The starting design is a nanobody that sits against the strands of a DUF971 domain-containing protein from Planctomycetaceae, holding on mainly through CDR2 and CDR3. All structures and binding outcomes described here come from computation, not measurement.

Target sequence: MADVPSAVRAHQDEGYLELCWGETVWHYPYKFLRGQCPCAECVDEDTGVRKLDVDSISDQIRPMHLSFSGNYALKIHWNDGHQTGLYTWDHFQRLSRDPVVTSPEPDSL

Starting nanobody: QVQLVETGGGLVQAGGSLRLSCAASGNSISNYDMGWFRQAPGKQRELVAAIDTYGLPLYADSVKGRFTISRDNTKGSVYLQMNSLKPEDTAVYYCAADKEISLTTNWDYWGRGTQVTVSS

Structure prediction before any mutation:
Amino acid sequence: MADVPSAVRAHQDEGYLELCWGETVWHYPYKFLRGQCPCAECVDEDTGVRKLDVDSISDQIRPMHLSFSGNYALKIHWNDGHQTGLYTWDHFQRLSRDPVVTSPEPDSL
Amino acid sequence: QVQLVETGGGLVQAGGSLRLSCAASGNSISNYDMGWFRQAPGKQRELVAAIDTYGLPLYADSVKGRFTISRDNTKGSVYLQMNSLKPEDTAVYYCAADKEISLTTNWDYWGRGTQVTVSS
Repeated sequence: MADVPSAVRAHQDEGYLELCWGETVWHYPYKFLRGQCPCAECVDEDTGVRKLDVDSISDQIRPMHLSFSGNYALKIHWNDGHQTGLYTWDHFQRLSRDPVVTSPEPDSL
Repeated sequence: QVQLVETGGGLVQAGGSLRLSCAASGNSISNYDMGWFRQAPGKQRELVAAIDTYGLPLYADSVKGRFTISRDNTKGSVYLQMNSLKPEDTAVYYCAADKEISLTTNWDYWGRGTQVTVSS
């Protein structure tokens, strides 16, 4: 079970979510996060194949609501109406391996 | 069910600091996510910071590293420490409470607001 981040920042104009674990900071583009939604509507549970056409996701995709679930996950309600994805902190940590997820300059807070 | 009252607003020079407080009465806030919003003249009300029931903070980009939200469930209070204030931080600041954090104004409970004015 991954540690709870120390902070969350919503960069609504720039289109990314910022998660901090102490000094480690990751920027998760909203379009990428929406495309990586782990729920059964987006991923076939039996095969693991992505059902969602990621090319169809709007560049203006943004979260509307965030729910923190039991210190282990973030539920995101997107402005396209999708709200079934539960993003565990482990899921976020795995996603940071993708090159689209970046770490900012050290003075970016 | 929950009544929220903000205090700590006022006039401050740019570069200065203020600490806003939000006192809750009625039900305990321990089961509520808490938020601070602000509204400048002619602007839409916007989220500044939020904090979940476990103390995990969320911040808007516009306050990047300058503001700190905290909560004290035993006193029923939520705080916003505002440092390095800029004239663009001038707004009415509102405390809010809900069962989940919304990045919109869709929150169940609101305070009346407190004016913060930052002079150049």

Residues are numbered sequentially along each chain, not by an antibody scheme. In CDR2, Pro57 and Tyr59 form backbone hydrogen bonds with the target strand bearing Val8 and Ala10. In CDR3, Ile101 and Leu103 do the same with target Leu66 and Met64. Framework Asp61 hydrogen-bonds to target His11, close to the like charge of target Glu14. Each variant is built on the incumbent, the best design so far, and compared with it.

The first variant is Pro57Val/Leu103Met. Pro57 rests on target Ala7, while Leu103 packs against target Ala10, Pro63 and Met64. Predicted binding is weaker, and no reliable pose emerges. Losing proline's rigidity or leucine's branched shape may loosen the backbone pairing.

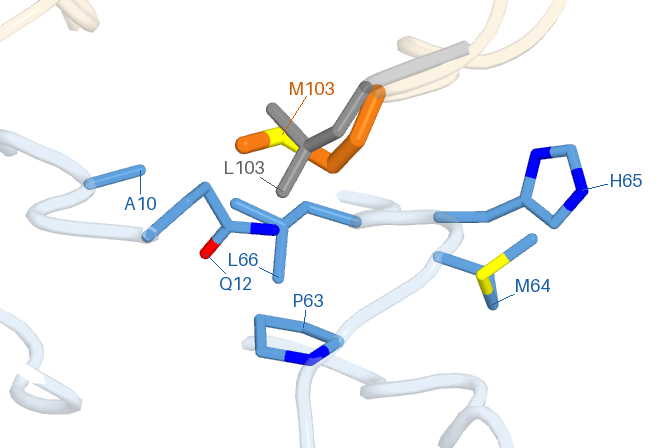
Leu103Met near target Ala10, Pro63 and Met64, with the old side chain gray, the new one orange and target residues blue. In every panel, a dashed line is a polar contact in that particular model; the text follows the consensus of the predictions, so the two can differ.

Asp52Glu/Tyr54Thr changes the CDR2 residues touching target Phe68 and target Gly70 and Asn71, respectively. Predicted affinity is about level, so the starting design stays. The nanobody docks differently: Glu52 meets target Arg9 and Ala10 and hydrogen-bonds to the latter's backbone, while Thr54 finds no lasting partner. The new contacts may offset those lost.

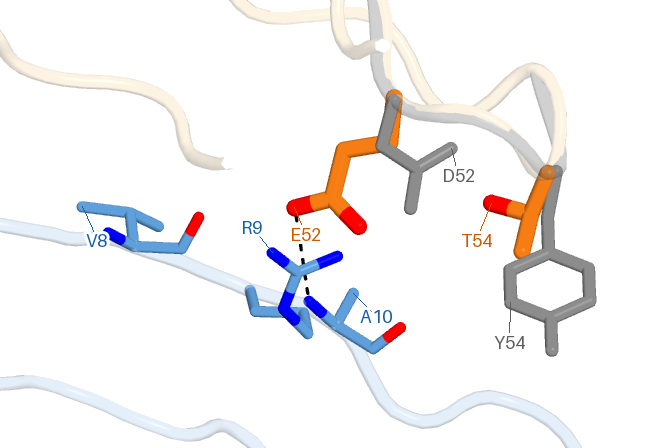
Asp52Glu/Tyr54Thr with target Val8, Arg9 and Ala10.

Leu58Ser/Leu103Tyr replaces the leucine lying on target Val8 and Leu66 and the one beside target Pro63. The pair is predicted to weaken binding, and the pose becomes uncertain. Serine offers little to a hydrophobic patch, and tyrosine may be too bulky for its site.

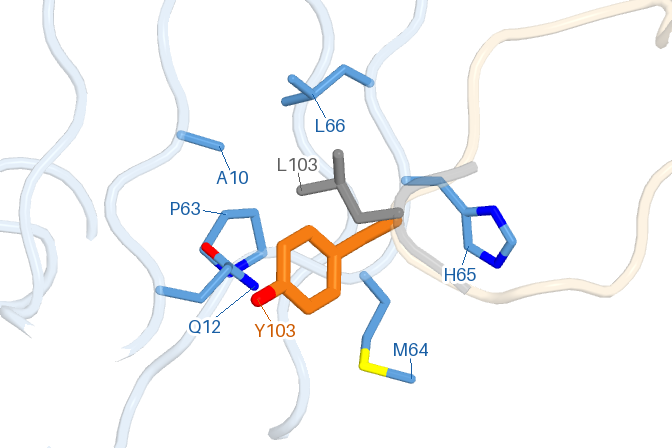
Leu103Tyr beside target Ala10, Pro63 and Met64.

In Pro57Val/Ile101Trp, the proline on target Ala7 changes along with the isoleucine on target Phe68. Predicted affinity falls, with no dependable docking. Both losses involving Val57 cast suspicion on that swap, though the large indole could also crowd the CDR3 pairing.

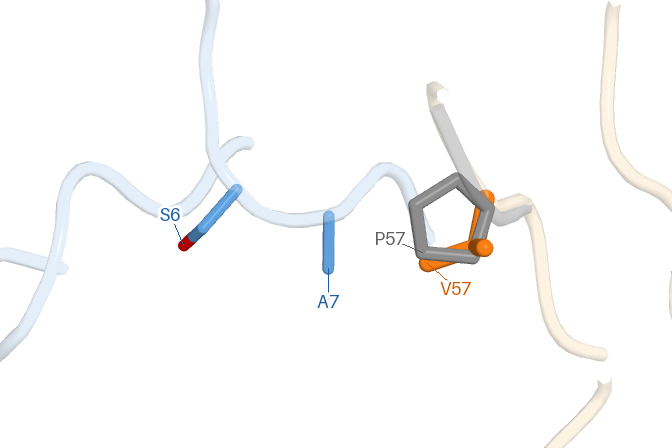
Pro57Val next to target Ser6 and Ala7.

Pro57Phe/Leu58Ile alters neighbors that face target Ala7 and target Val8 and Leu66. Predicted binding is weaker, and the model cannot place the nanobody confidently. Both new residues are hydrophobic, so shape or backbone preference is the likelier problem.

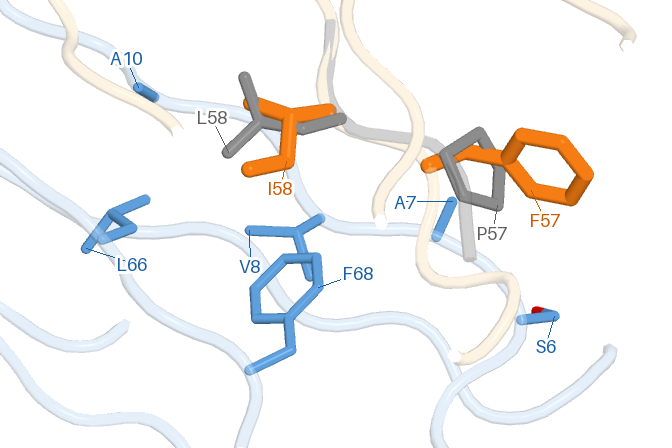
Pro57Phe/Leu58Ile with target Ala7, Val8, Leu66 and Phe68.

Asp52Glu/Leu58Val lengthens the acid on target Phe68 and shortens the side chain on target Val8 and Leu66. It is predicted to strengthen binding greatly and becomes the incumbent. Glu52 still meets Phe68, Val58 adds Phe68 to the leucine's partners, and nanobody Leu56 gains target Pro5 and Ala7. Compact, strand-favoring valine may let CDR2 settle closer, although neither swap is tested alone.

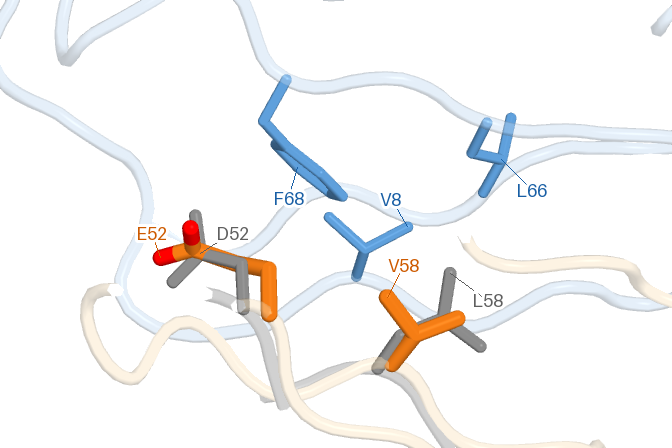
Asp52Glu/Leu58Val against target Val8, Leu66 and Phe68.

Next comes Leu56Gln/Pro57Asn. Leu56 now covers target Val4, Pro5, Ala7, Val8 and Phe68, with Pro57 alongside on Ala7. Predicted affinity falls sharply, and no trustworthy pose remains. Polar amides are probably a poor match for this nonpolar surface.

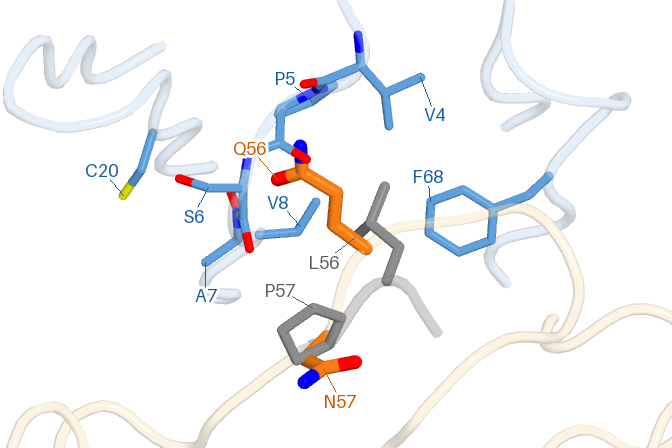
Leu56Gln/Pro57Asn near target Val4, Pro5, Ala7, Val8 and Phe68.

Tyr59His/Ser102Tyr exchanges the ring lying on target Arg9 and the small CDR3 residue against target His65. Predicted binding is much weaker, leaving the arrangement unresolved. Histidine may pack less well along arginine, or tyrosine may not fit where serine did.

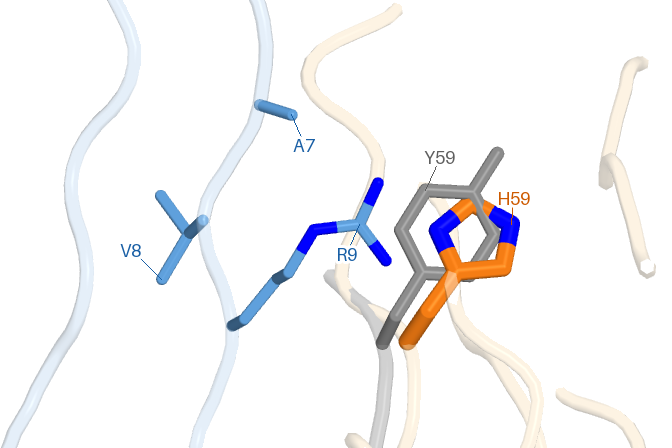
Tyr59His beside target Ala7, Val8 and Arg9.

Leu56Glu/Pro57Gly returns to the pair spanning target Val4 through Val8. These swaps are predicted to weaken binding severely, and the model finds no convincing pose. A charge on a hydrophobic patch is costly, and glycine likely frees a backbone that proline held in place.

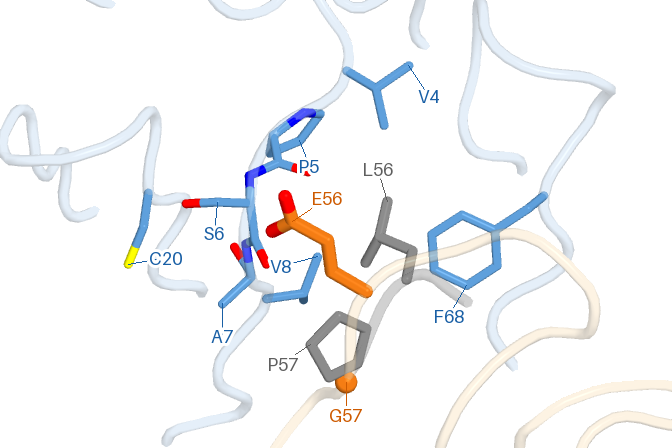
Leu56Glu/Pro57Gly near target Val4, Ala7, Val8 and Phe68.

Val58Phe/Tyr59Trp enlarges the residue among target Val8, Leu66 and Phe68 and the one on target Arg9. Predicted affinity falls steeply, and the docking is uncertain. The extra bulk may hold the paired backbones apart.

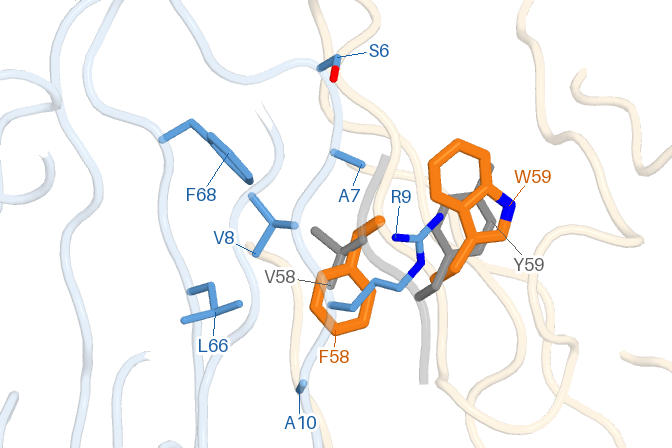
Val58Phe/Tyr59Trp with target Val8, Arg9, Leu66 and Phe68.

Glu100Leu/Ser102Pro changes two CDR3 residues touching target His65, to which the glutamate hydrogen-bonds. Predicted binding is far weaker, without a reliable pose. Leucine's side chain cannot make that bond, and proline may distort the stretch that pairs with the target.

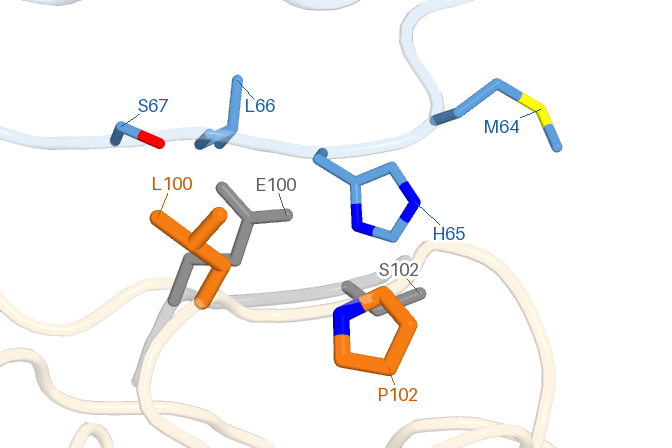
Glu100Leu/Ser102Pro along target Met64, His65, Leu66 and Ser67.

Ile101Met/Ser102Ala alters the residues against target Phe68 and His65, respectively. Despite the modest chemical changes, predicted affinity falls a long way and no clear placement emerges. Methionine lacks the beta branching that favors an extended backbone, and alanine lacks serine's hydroxyl; either could matter.

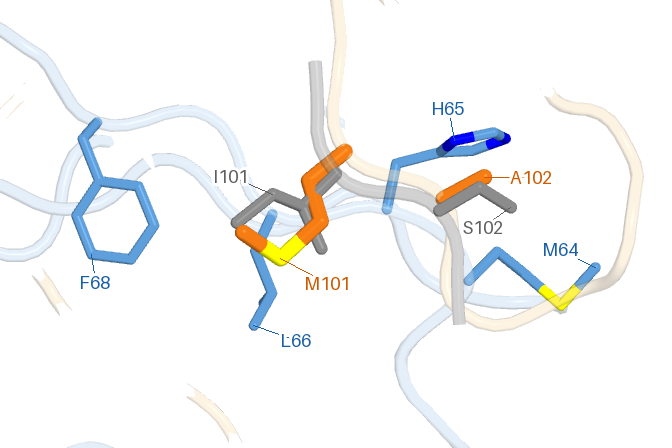
Ile101Met/Ser102Ala beside target His65, Leu66 and Phe68.

Leu56Val/Tyr59Phe trims the leucine spread over target Val4, Pro5, Ala7, Val8 and Phe68, and removes the hydroxyl from the ring on target Arg9. Predicted binding is stronger, and both swaps are carried forward. Phe59 keeps the Arg9 contact and the backbone bonds, suggesting that the hydroxyl is dispensable. Val56 touches only Phe68, however, and nanobody Val58 loses target Leu66, so the contacts do not explain the gain.

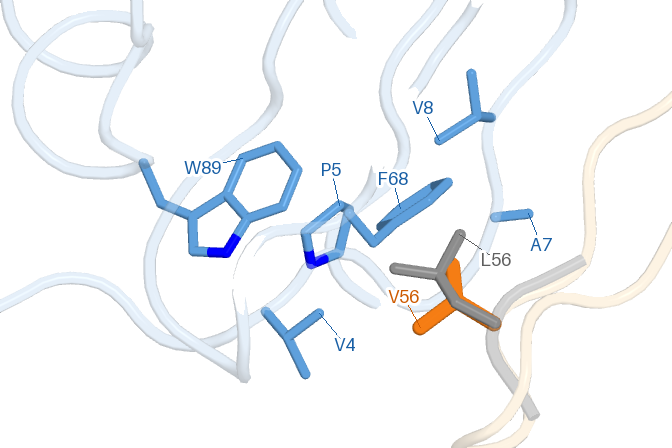
Leu56Val near target Val4, Pro5, Ala7, Val8 and Phe68.

Tyr54Arg/Ile101Val follows. By this point Tyr54 has no consistent target contact, and Ile101 holds just its backbone bond to target Leu66. Predicted affinity rises, making this the incumbent. Arg54 reaches target Gly70 and hydrogen-bonds to target Asn71, while Val101 preserves the backbone bond. Nearby, nanobody Glu100 gains packing on target Ser67, and Ser102 gains a hydrogen bond to target His65. Arginine's reach and a better-seated CDR3 could both contribute.

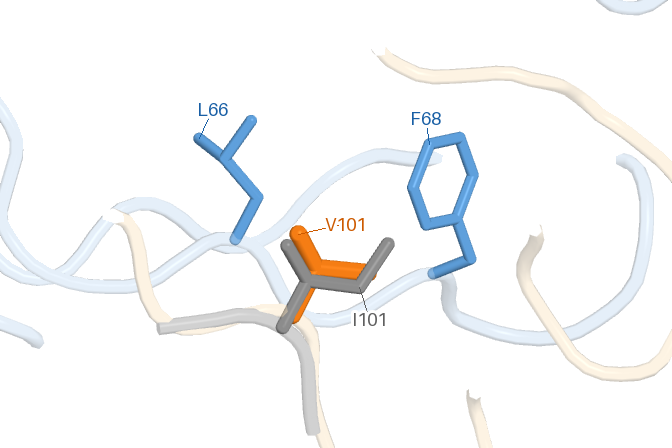
Ile101Val with target Leu66 and Phe68.

Glu52Gly/Val101Ile removes the side chain on target Phe68 and restores isoleucine opposite target Leu66. The combination is predicted to weaken binding. Gly52 only grazes Phe68. Ile101 keeps the backbone bond and touches Phe68, but nanobody Glu100 loses target Ser67. The loss may reflect missing packing at position 52, a small CDR3 shift, or both.

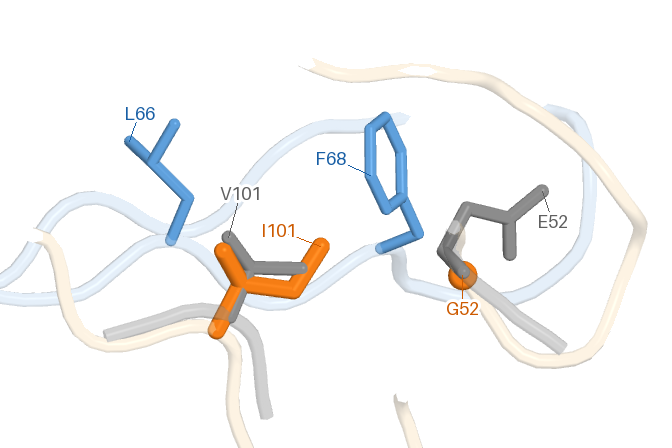
Glu52Gly/Val101Ile beside target Leu66 and Phe68.

Glu52Asn/Leu103Ile changes the acid on target Phe68 and the leucine now nestled among target Ala10, Pro63, Met64 and Leu66. Predicted binding is much weaker, with no secure pose. Asparagine is shorter and uncharged, while isoleucine branches nearer the backbone and may fill the leucine's site poorly.

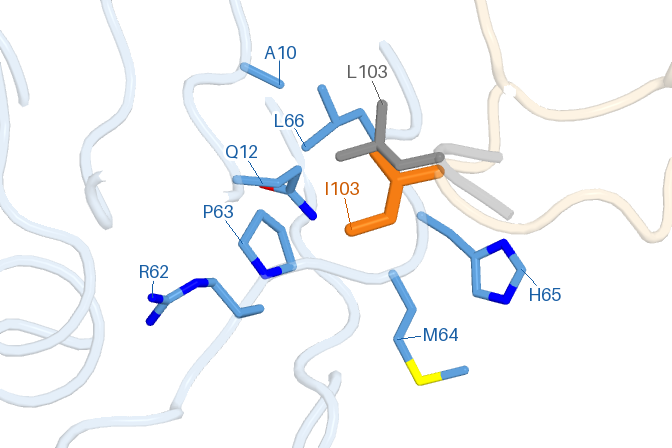
Leu103Ile among target Ala10, Pro63, Met64 and Leu66.

Glu52Lys/Arg54Asn reverses the charge beside target Phe68 and shortens the residue reaching target Gly70 and Asn71. Predicted affinity falls markedly, and the placement is doubtful. Asparagine may not span the gap to the target loop; the known contacts give no clear reason for a charge preference at position 52.

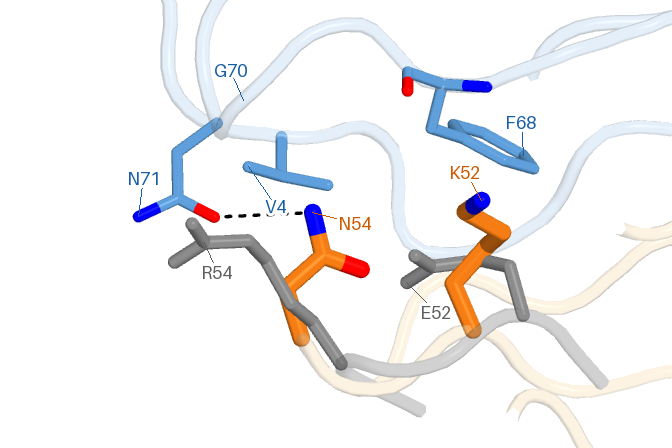
Glu52Lys/Arg54Asn near target Phe68, Gly70 and Asn71.

Pro57Glu/Leu103Ser replaces the proline on target Ser6 and Ala7 and the leucine against target Ala10, Pro63, Met64 and Leu66. It is predicted to weaken binding greatly, and no credible pose is found. Both polar replacements probably sacrifice packing beside the backbone hydrogen bonds.

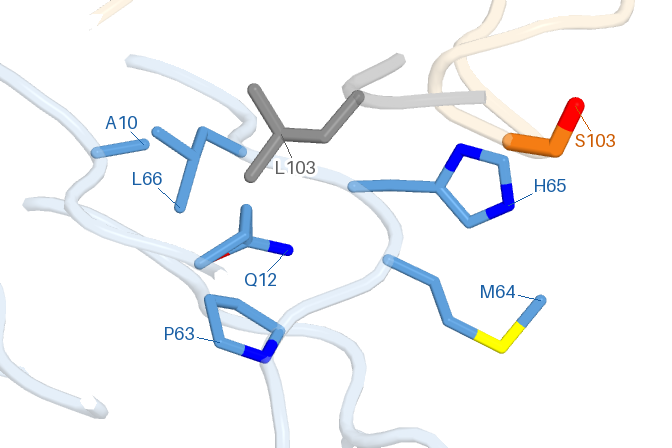
Leu103Ser near target Ala10, Pro63, Met64 and Leu66.

The best design overall is therefore Asp52Glu/Tyr54Arg/Leu56Val/Leu58Val/Tyr59Phe/Ile101Val. Its predicted binding is far stronger than that of the starting nanobody, and its interface is modelled with confidence.

Final nanobody: QVQLVETGGGLVQAGGSLRLSCAASGNSISNYDMGWFRQAPGKQRELVAAIETRGVPVFADSVKGRFTISRDNTKGSVYLQMNSLKPEDTAVYYCAADKEVSLTTNWDYWGRGTQVTVSS

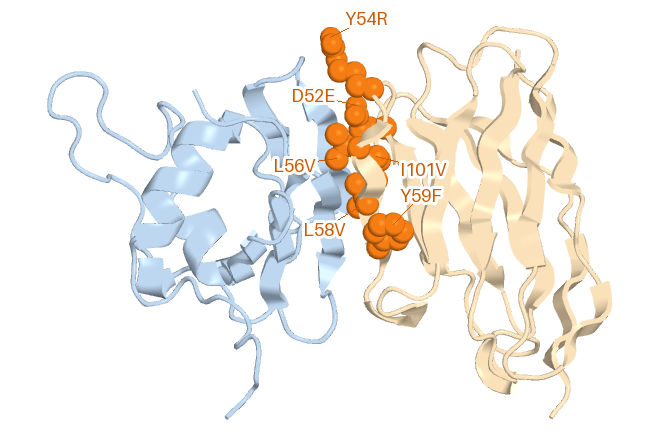
The whole final complex, with the target pale blue, the nanobody pale orange and the side chains that differ from the start as orange spheres.

The predictions favor a binder that pairs backbone to backbone with two target strands: nanobody positions 57 and 59 with target Val8 and Ala10, and positions 101 and 103 with target Leu66 and Met64. Around that pairing they favor compact hydrophobic side chains, with valine at 56, 58 and 101, along with phenylalanine at 59 against target Arg9. Pro57 and Leu103 appear worth keeping, since every variant replacing either has weaker predicted binding. Polar residues complete the site, with Glu52 beside target Phe68, Arg54 reaching target Asn71, and Glu100 and Ser102 bonding to target His65.

The predictions disfavor polar or charged side chains at 56 through 58 and at 103, larger rings at 58, 59 and 101 through 103, and glycine, asparagine or lysine at 52. Because every swap comes with a partner, these preferences are firmer for the combinations than for any single residue.